Student: The target is an XRE-family HTH domain transcriptional regulator from Actinomycetes.

Target sequence: MAGERSLADRLNHLFARYTARSGQEYSNEHVAAAIADTGVTISQSYIWQLRKGKKDNPTFKHLQALAGFFGVPVSYFFDDEVTDRVDQQLETLRDQRSRLDEIASRSEAQLMAMRAGELSPDRRRLVMELLDVVYRQEQAERREGR

Starting binder: SDGGYTPEELEQLKQLLLFMFRLAENLVEYLANNTKLKELKSIYQELKRIIQKLKKQLEKEPTTLKTIELFAFMAKVVMKLNRPGFFD

Co-folded model of the target and the binder:
């Protein structure tokens, strides 16, 4: 019905807004595999059925897993106010992505030029903590063959 | 200098950055709860706490271009780390 939002519509909006680096959507198989690594079984064909509207009554566990993959609250799938707010914010983020990247690059260049001493102590601490954890994550992922 | 941005534009960018941190926090929390590797789980939990600190610091700071630039860099790092193609 016009004015009703289906589960398929909401799920497809997430796939469309979380494009991979190539500009392509994540495949249903990629999403299913990522969710399976968490111990929740959902097949790529079931995701396809949800996205086509052929199935529309997933378990709460499946909704939680899908929401988790995209980083949205599970209420995104059934609370119109949450859906509207998240969709608007994701659309704005996509539209402003190039601007945000330019803005971020100005600070990256300053940090690369070793100007960290110009930051307040609190800001410097946050930057160093973030960079340290990023380094450790990359090393841990390499050790696991990733 | 605000680089030609109005105060309203800077505030809108601040709110967008806060949304990016919330999104990253949720993604990292999901990873922390769903990774089998103890070392990675600990790292994701630590990253979640760092993202929470970033949000709090951004919320309390004056909205200036320099603040937006620094926190945009940090938001890009956390989003790229957890969804590598998102900002390419």
């Amino acid at each position: 019905m016009a004015g009703e939002r289906s589960l398929a519509d909401r799920l497809n909006h997430l796939f469309a807004r979380y494009t991979a680096r190539s500009g392509q959507e994540y495949s249903n198989e990629h999403v299913a595999a990522a969710i399976a690594d968490t111990g929740v079984t959902i097949s790529q064909s079931y995701i396809w059925q949800l996205r086509k509207g052929k199935k529309d009554n997933p378990t709460f566990k499946h909704l939680q897993a899908l929401a988790g993959f995209f980083g949205v609250p599970v209420s995104y799938f059934f609370d119109d106010e949450v859906t509207d707010r998240v969709d608007q914010q994701l659309e704005t983020l996509r539209d402003q992505r190039s601007r945000l990247d330019e803005i971020a690059s100005r600070s990256e260049a300053q940090l690369m030029a070793m100007r960290a001493g110009e930051l307040s102590p609190d800001r410097r601490r946050l930057v160093m903590e973030l960079l340290d954890v990023v380094y450790r994550q990359e090393q841990a992922e390499r050790r696991e063959g990733r | 200098s605000d680089g030609g941005y109005t105060p309203e534009e800077l505030e809108q960018l601040k709110q967008l950055l806060l949304f990016m941190f919330r999104l990253a926090e949720n993604l990292v929390e999901y990873l922390a709860n769903n990774t089998k590797l103890k070392e990675l789980k600990s790292i994701y939990q630590e990253l979640k706490r760092i993202i929470q600190k970033l949000k709090k610091q951004l919320e309390k700071e004056p909205t200036t271009l320099k603040t937006i630039e620094l926190f945009a860099f940090m938001a890009k790092v956390v989003m790229k780390l957890n969804r590598p193609g998102f900002f390419d």

Tutor: Each structure and effect here comes from a computed prediction of the interface, not from a measurement.

Student: V77, in the binder's third helix, rests against target L130. What does V77M do?

Tutor: The calculation is indifferent, so the starting design remains the parent, the best so far, on which the next edit is made. Methionine reaches target L131 and V134 as well as L130, without apparent benefit.

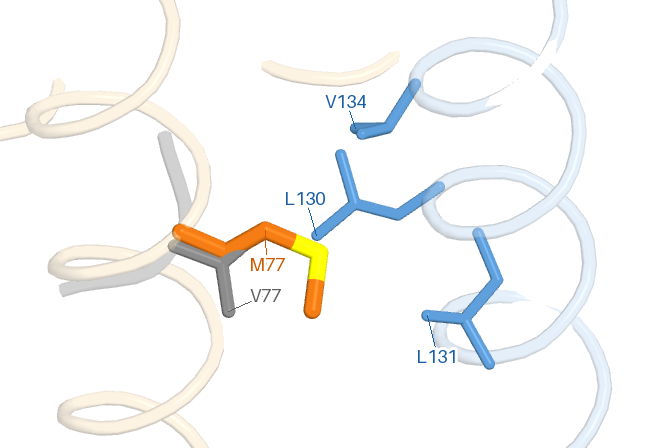
V77M, with the old side chain gray, the new one orange, and target L130, L131 and V134 blue. Here and below, any dashes link polar atoms that lie close in one sampled model; only those that persist from model to model count as bonds in the text.

Student: Binder Y5, in a loop near the N-terminus, lies against target R99 and I103. What about Y5W?

Tutor: It is neither favored nor disfavored, and the parent stays. Tryptophan meets the same two residues, so the larger ring seems to add little.

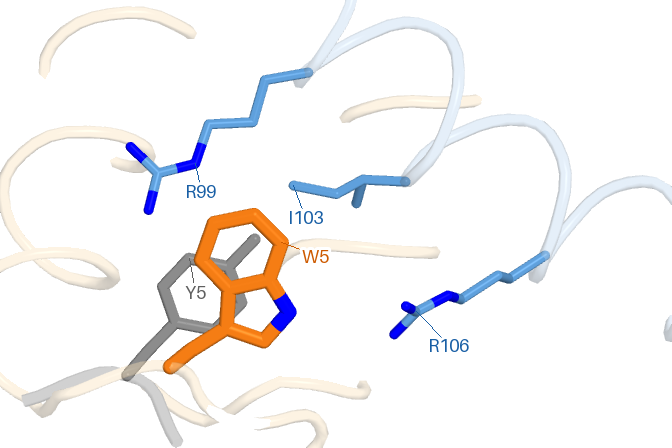
Y5W beside target R99, I103 and R106.

Student: In the binder's C-terminal loop, R83 touches target F69 and hydrogen bonds to its backbone. How does R83F fare?

Tutor: It is strongly favored by the calculation and becomes the parent. Phenylalanine gives up the hydrogen bond and settles against target Y18 and F70. This aromatic patch probably suits a nonpolar ring better than a flexible, charged side chain that is costly to take out of water.

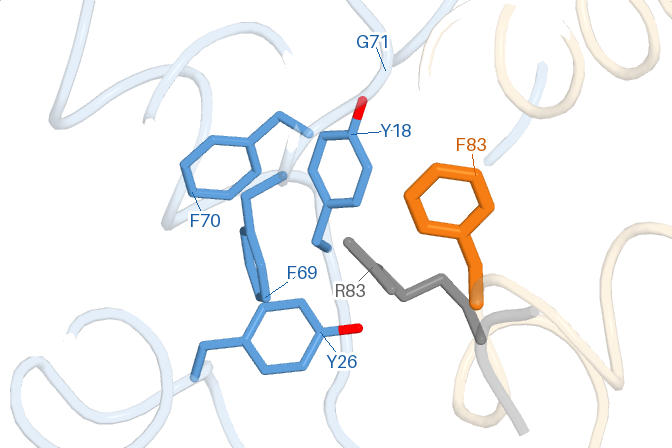
R83F with target Y18, F69 and F70.

Student: Binder L23, in the first helix, grazes target Y18, F70, G71, V72, L90 and L93. What happens with L23F?

Tutor: The calculation strongly disfavors it, so leucine stays. The ring presses on target Y18, G71, V72 and L90, but binder N26 loses its hydrogen bond to the target G71 backbone. The space may be too tight to take a ring without displacing its neighbors.

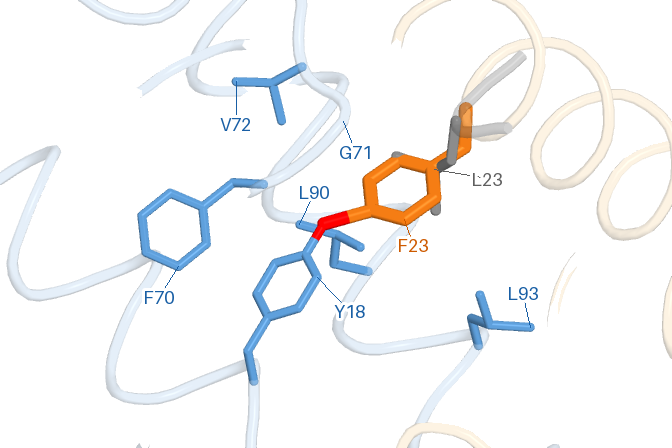
L23F among target Y18, G71, V72 and L90.

Student: Binder F73, in the third helix, contacts target A104, E108 and L111, while P84 in the binder's loop leans on target R21. What about F73Y+P84I?

Tutor: The pair is strongly disfavored and is dropped. Tyrosine keeps the same partners, but isoleucine leaves R21 and only brushes target E141, and binder F83 loses target F70. A disturbed loop or a poorly accommodated hydroxyl could be responsible; this trial cannot separate them.

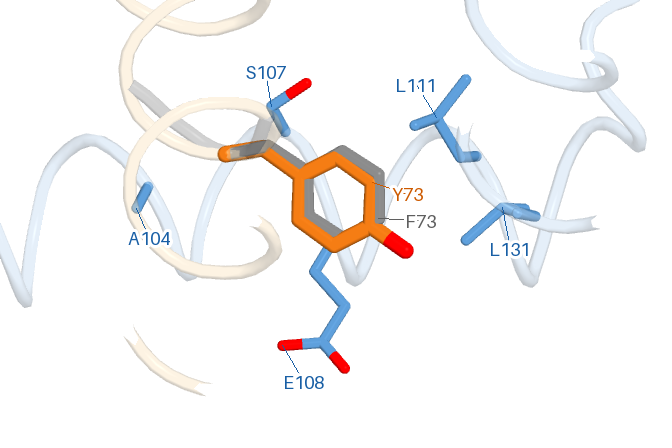
F73Y against target A104, E108 and L111.

Student: In the binder's second helix, E46 touches target V133 and forms a salt bridge with R136, close to the negative D132. What does E46D change?

Tutor: The calculation has no real preference, and the parent is kept. Aspartate holds the salt bridge while withdrawing from both V133 and D132, so lost packing and reduced repulsion may offset each other.

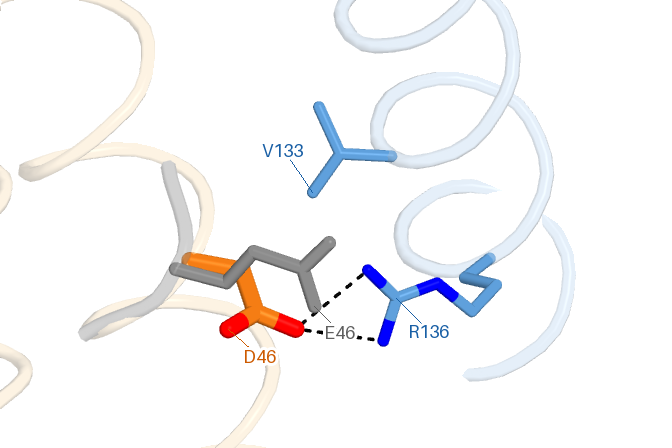
E46D near target V133 and R136.

Student: F19N+E46V changes that glutamate along with binder F19, which lies in the first helix against target V86, Q89, L90 and L93. What is the outcome?

Tutor: It is disfavored by a wide margin, and neither edit is kept. Asparagine hydrogen bonds to Q89 but loses the three nonpolar partners, while valine retains target V133 without the salt bridge. Uncovering the hydrophobic patch is a plausible cause, though neither edit is tested alone.

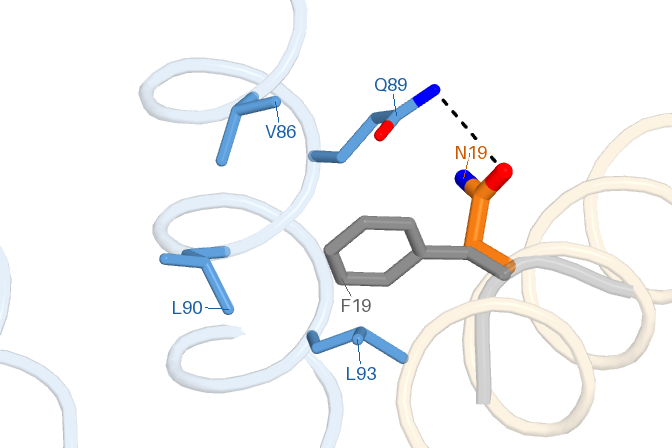
F19N with target V86, Q89, L90 and L93.

Student: Binder L65, in the third helix, just reaches target R106, and binder F83 sits on target Y18 and F70. How about L65K+F83I?

Tutor: The calculation disfavors the combination, so the parent stands. Lysine brings a positive charge near R106, and isoleucine keeps Y18 but misses F70. Repulsion, poorer coverage of the aromatic patch, or both could explain it.

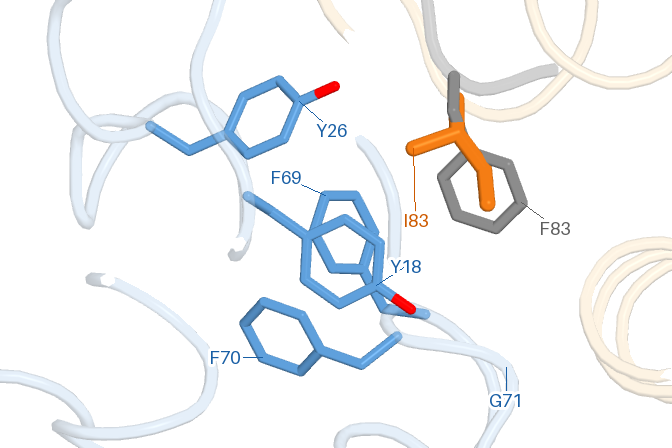
F83I beside target Y18, F69 and F70.

Student: Y30, in the binder's first helix, hydrogen bonds to target T38 and lies across T38, A65 and G68. What follows from Y30V?

Tutor: Valine is disfavored, and tyrosine stays. Only a faint contact with G68 survives, which suggests that this position needs tyrosine's reach, its hydroxyl, or both.

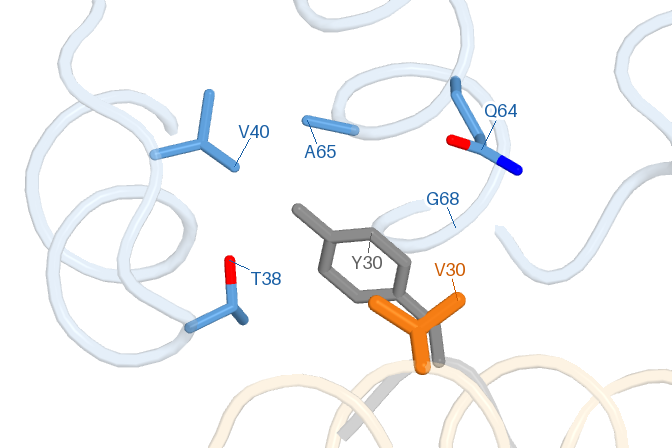
Y30V near target T38, A65 and G68.

Student: Binder L17, in the first helix, skims target L100. Binder K53, in the second, touches target L126 and forms a salt bridge with E129. What about L17F+K53A?

Tutor: The result is about level with the parent, which is retained. Phenylalanine sits more firmly on L100, while alanine loses the salt bridge and most of the L126 contact. A gain might cancel a loss, or both edits might matter little.

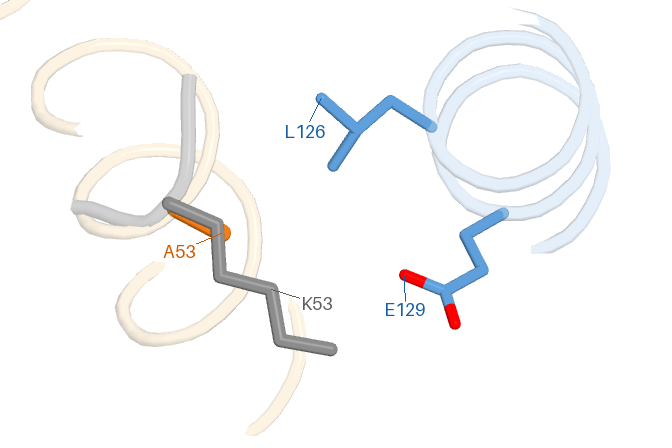
K53A with target L126 and E129.

Student: What does P84A do to the binder's loop, where proline meets target R21?

Tutor: It is strongly disfavored by the calculation and is not kept. Alanine loses R21 and makes only glancing contact with target Y26. Proline restricts the backbone, so besides its own contact it may help shape the loop next to binder F83.

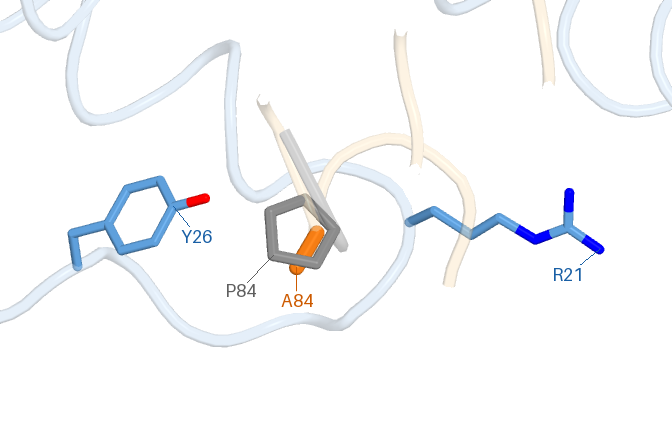
P84A beside target R21 and Y26.

Student: And F83A, at the binder ring that contacts target Y18 and F70?

Tutor: The calculation heavily disfavors it, so phenylalanine remains. Alanine makes no stable contact with the target. This suggests that R83F is favored for what the ring supplies, and that merely removing arginine is not enough.

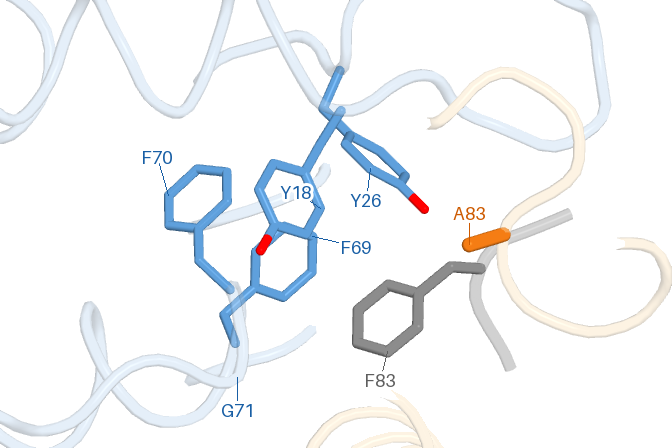
F83A with target Y18, F69 and F70.

Student: Binder I43, in the second helix, lies against target R136 and Q137. How does I43V compare?

Tutor: Neither residue is clearly favored, and the parent is unchanged. Valine, one carbon smaller, keeps Q137 and lets go of R136, a contact that appears dispensable.

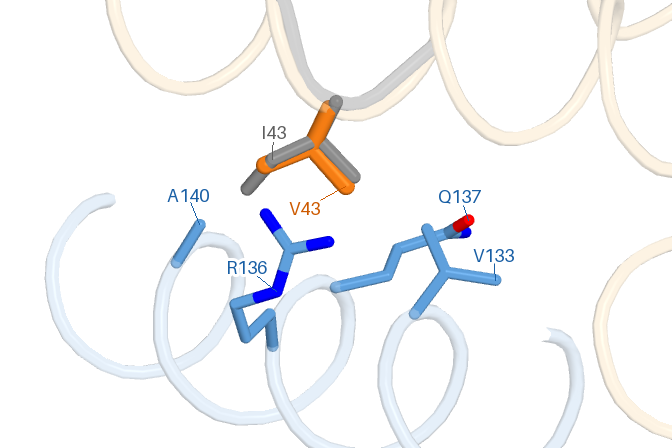
I43V near target R136 and Q137.

Student: Binder L40, in the second helix, touches target A140. Binder L81, in the third, touches target V134, Q137 and E138. What does L40K+L81A give?

Tutor: This pair is favored by the calculation and joins R83F in the new parent. Lysine forms a salt bridge with target E144, and alanine keeps only V134. Adding a complementary charge could help, as could withdrawing a leucine from polar neighbors, but neither edit can be credited separately.

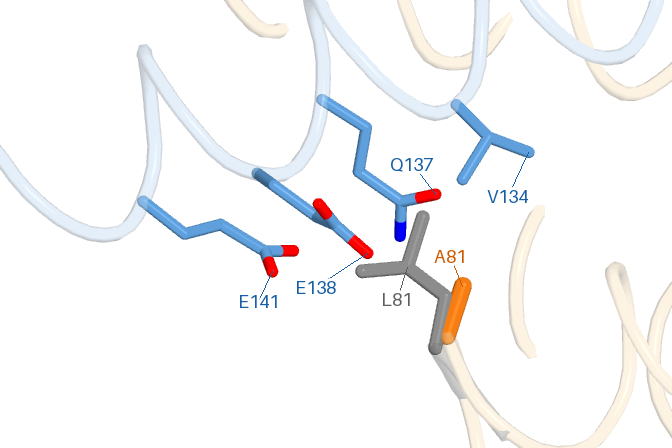
L81A with target V134, Q137 and E138.

Student: In this parent, binder P84 still rests on target R21. What about P84S?

Tutor: Serine is disfavored, so proline stays. The serine backbone hydrogen bonds to target Y26, but the R21 contact disappears. As with alanine, a more flexible loop may be part of the cost.

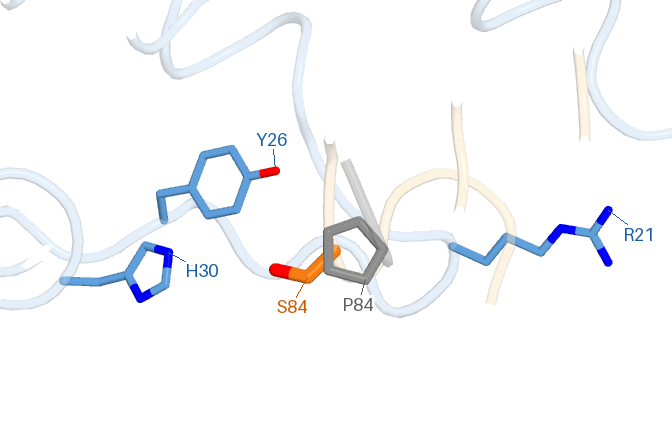
P84S near target R21, Y26 and H30.

Student: Binder Y5 contacts target R99 and I103, and A72, in the binder's third helix, contacts target A104. How does Y5R+A72M do?

Tutor: It makes little difference to the calculation and is not carried forward. Methionine spreads over target L100, I103 and A104, while arginine lands near the target's positive R99 and R106. Extra packing may be balanced by repulsion.

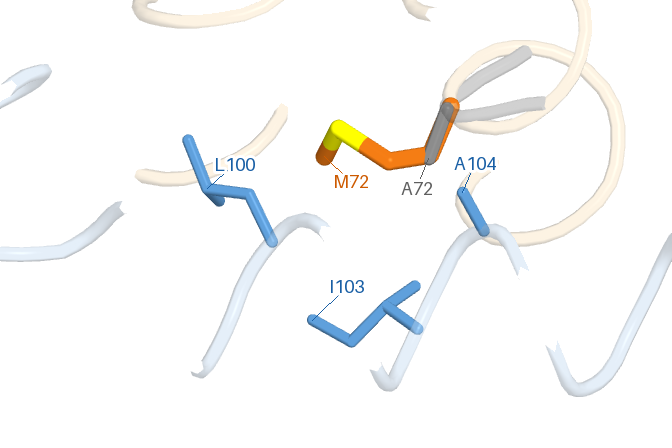
A72M against target L100, I103 and A104.

Student: V78, also in the binder's third helix, touches target L130. What happens with V78F?

Tutor: The calculation disfavors it, and valine is retained. Despite its size, phenylalanine finds no lasting target contact, and binder L54 loses L130 too. The ring probably does not fit where valine sits.

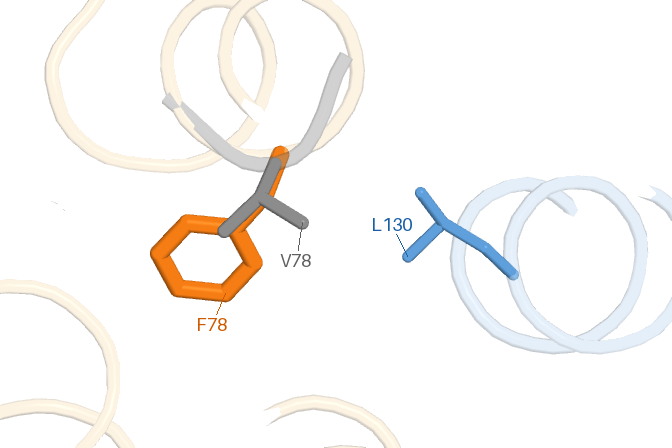
V78F beside target L130.

Student: Binder L27, in the first helix, leans on target F69. What about L27K?

Tutor: Lysine is favored and enters the parent. It still lies against F69 and adds a hydrogen bond to that residue's backbone. Its carbon chain likely stands in for leucine while its amino group serves the carbonyl. Contacts in the binder's C-terminal loop also shift, so the effect may not be wholly local.

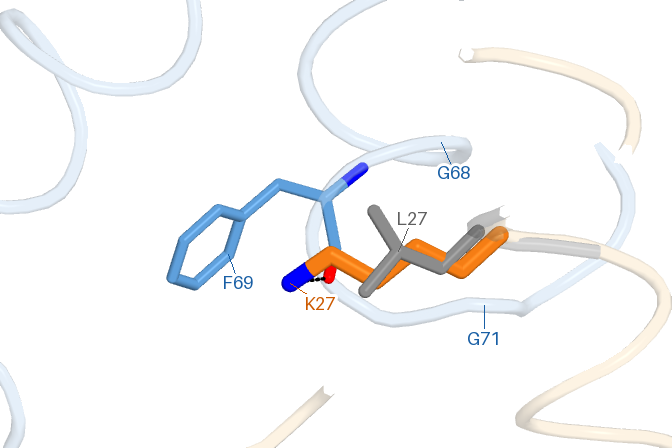
L27K with target G68, F69 and G71.

Student: Binder E69, in the third helix, touches target I103 and R106, forming a salt bridge with the latter. What does E69V do?

Tutor: The calculation treats the two about equally, so glutamate stays. Valine keeps both neighbors and adds target S107, perhaps making up for the missing salt bridge.

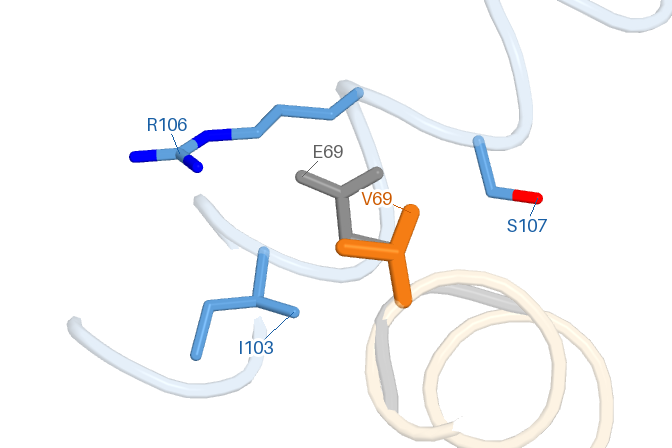
E69V near target I103, R106 and S107.

Student: Which design comes out best overall?

Tutor: The one carrying L27K+L40K+L81A+R83F. It is strongly favored over the start, and its interface is predicted with confidence.

Final binder: SDGGYTPEELEQLKQLLLFMFRLAENKVEYLANNTKLKEKKSIYQELKRIIQKLKKQLEKEPTTLKTIELFAFMAKVVMKANFPGFFD

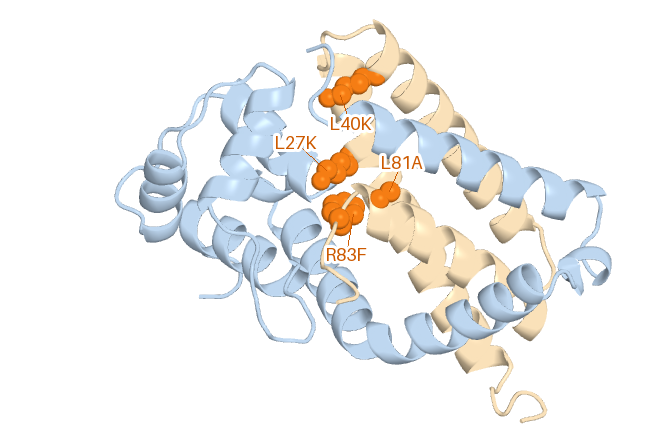
The final complex, with the target pale blue, the binder pale orange, and side chains that differ from the start as orange spheres.

Student: What does this target want from a binder?

Tutor: The predictions favor an aromatic ring at binder position 83, against target Y18 and F70, followed by proline at 84. In the binder's first helix, they favor tyrosine at 30, reaching target T38, and lysine at 27, bonding to the target F69 backbone. Binder F19, over target L90 and L93, also looks worth keeping, although that evidence comes from a paired edit.

Near the target's C-terminal end, binder K40 and A81 are favored together. The salt bridge to target E144 is absent from the final model, where the lysine touches target A140, so it is an uncertain explanation. Binder positions 5, 43, 46, 69 and 77 tolerate the single edits tried.

The predictions argue against shrinking binder Y30 or F83, replacing P84, or putting phenylalanine at 23 or 78, where the smaller leucine and valine appear to fit better.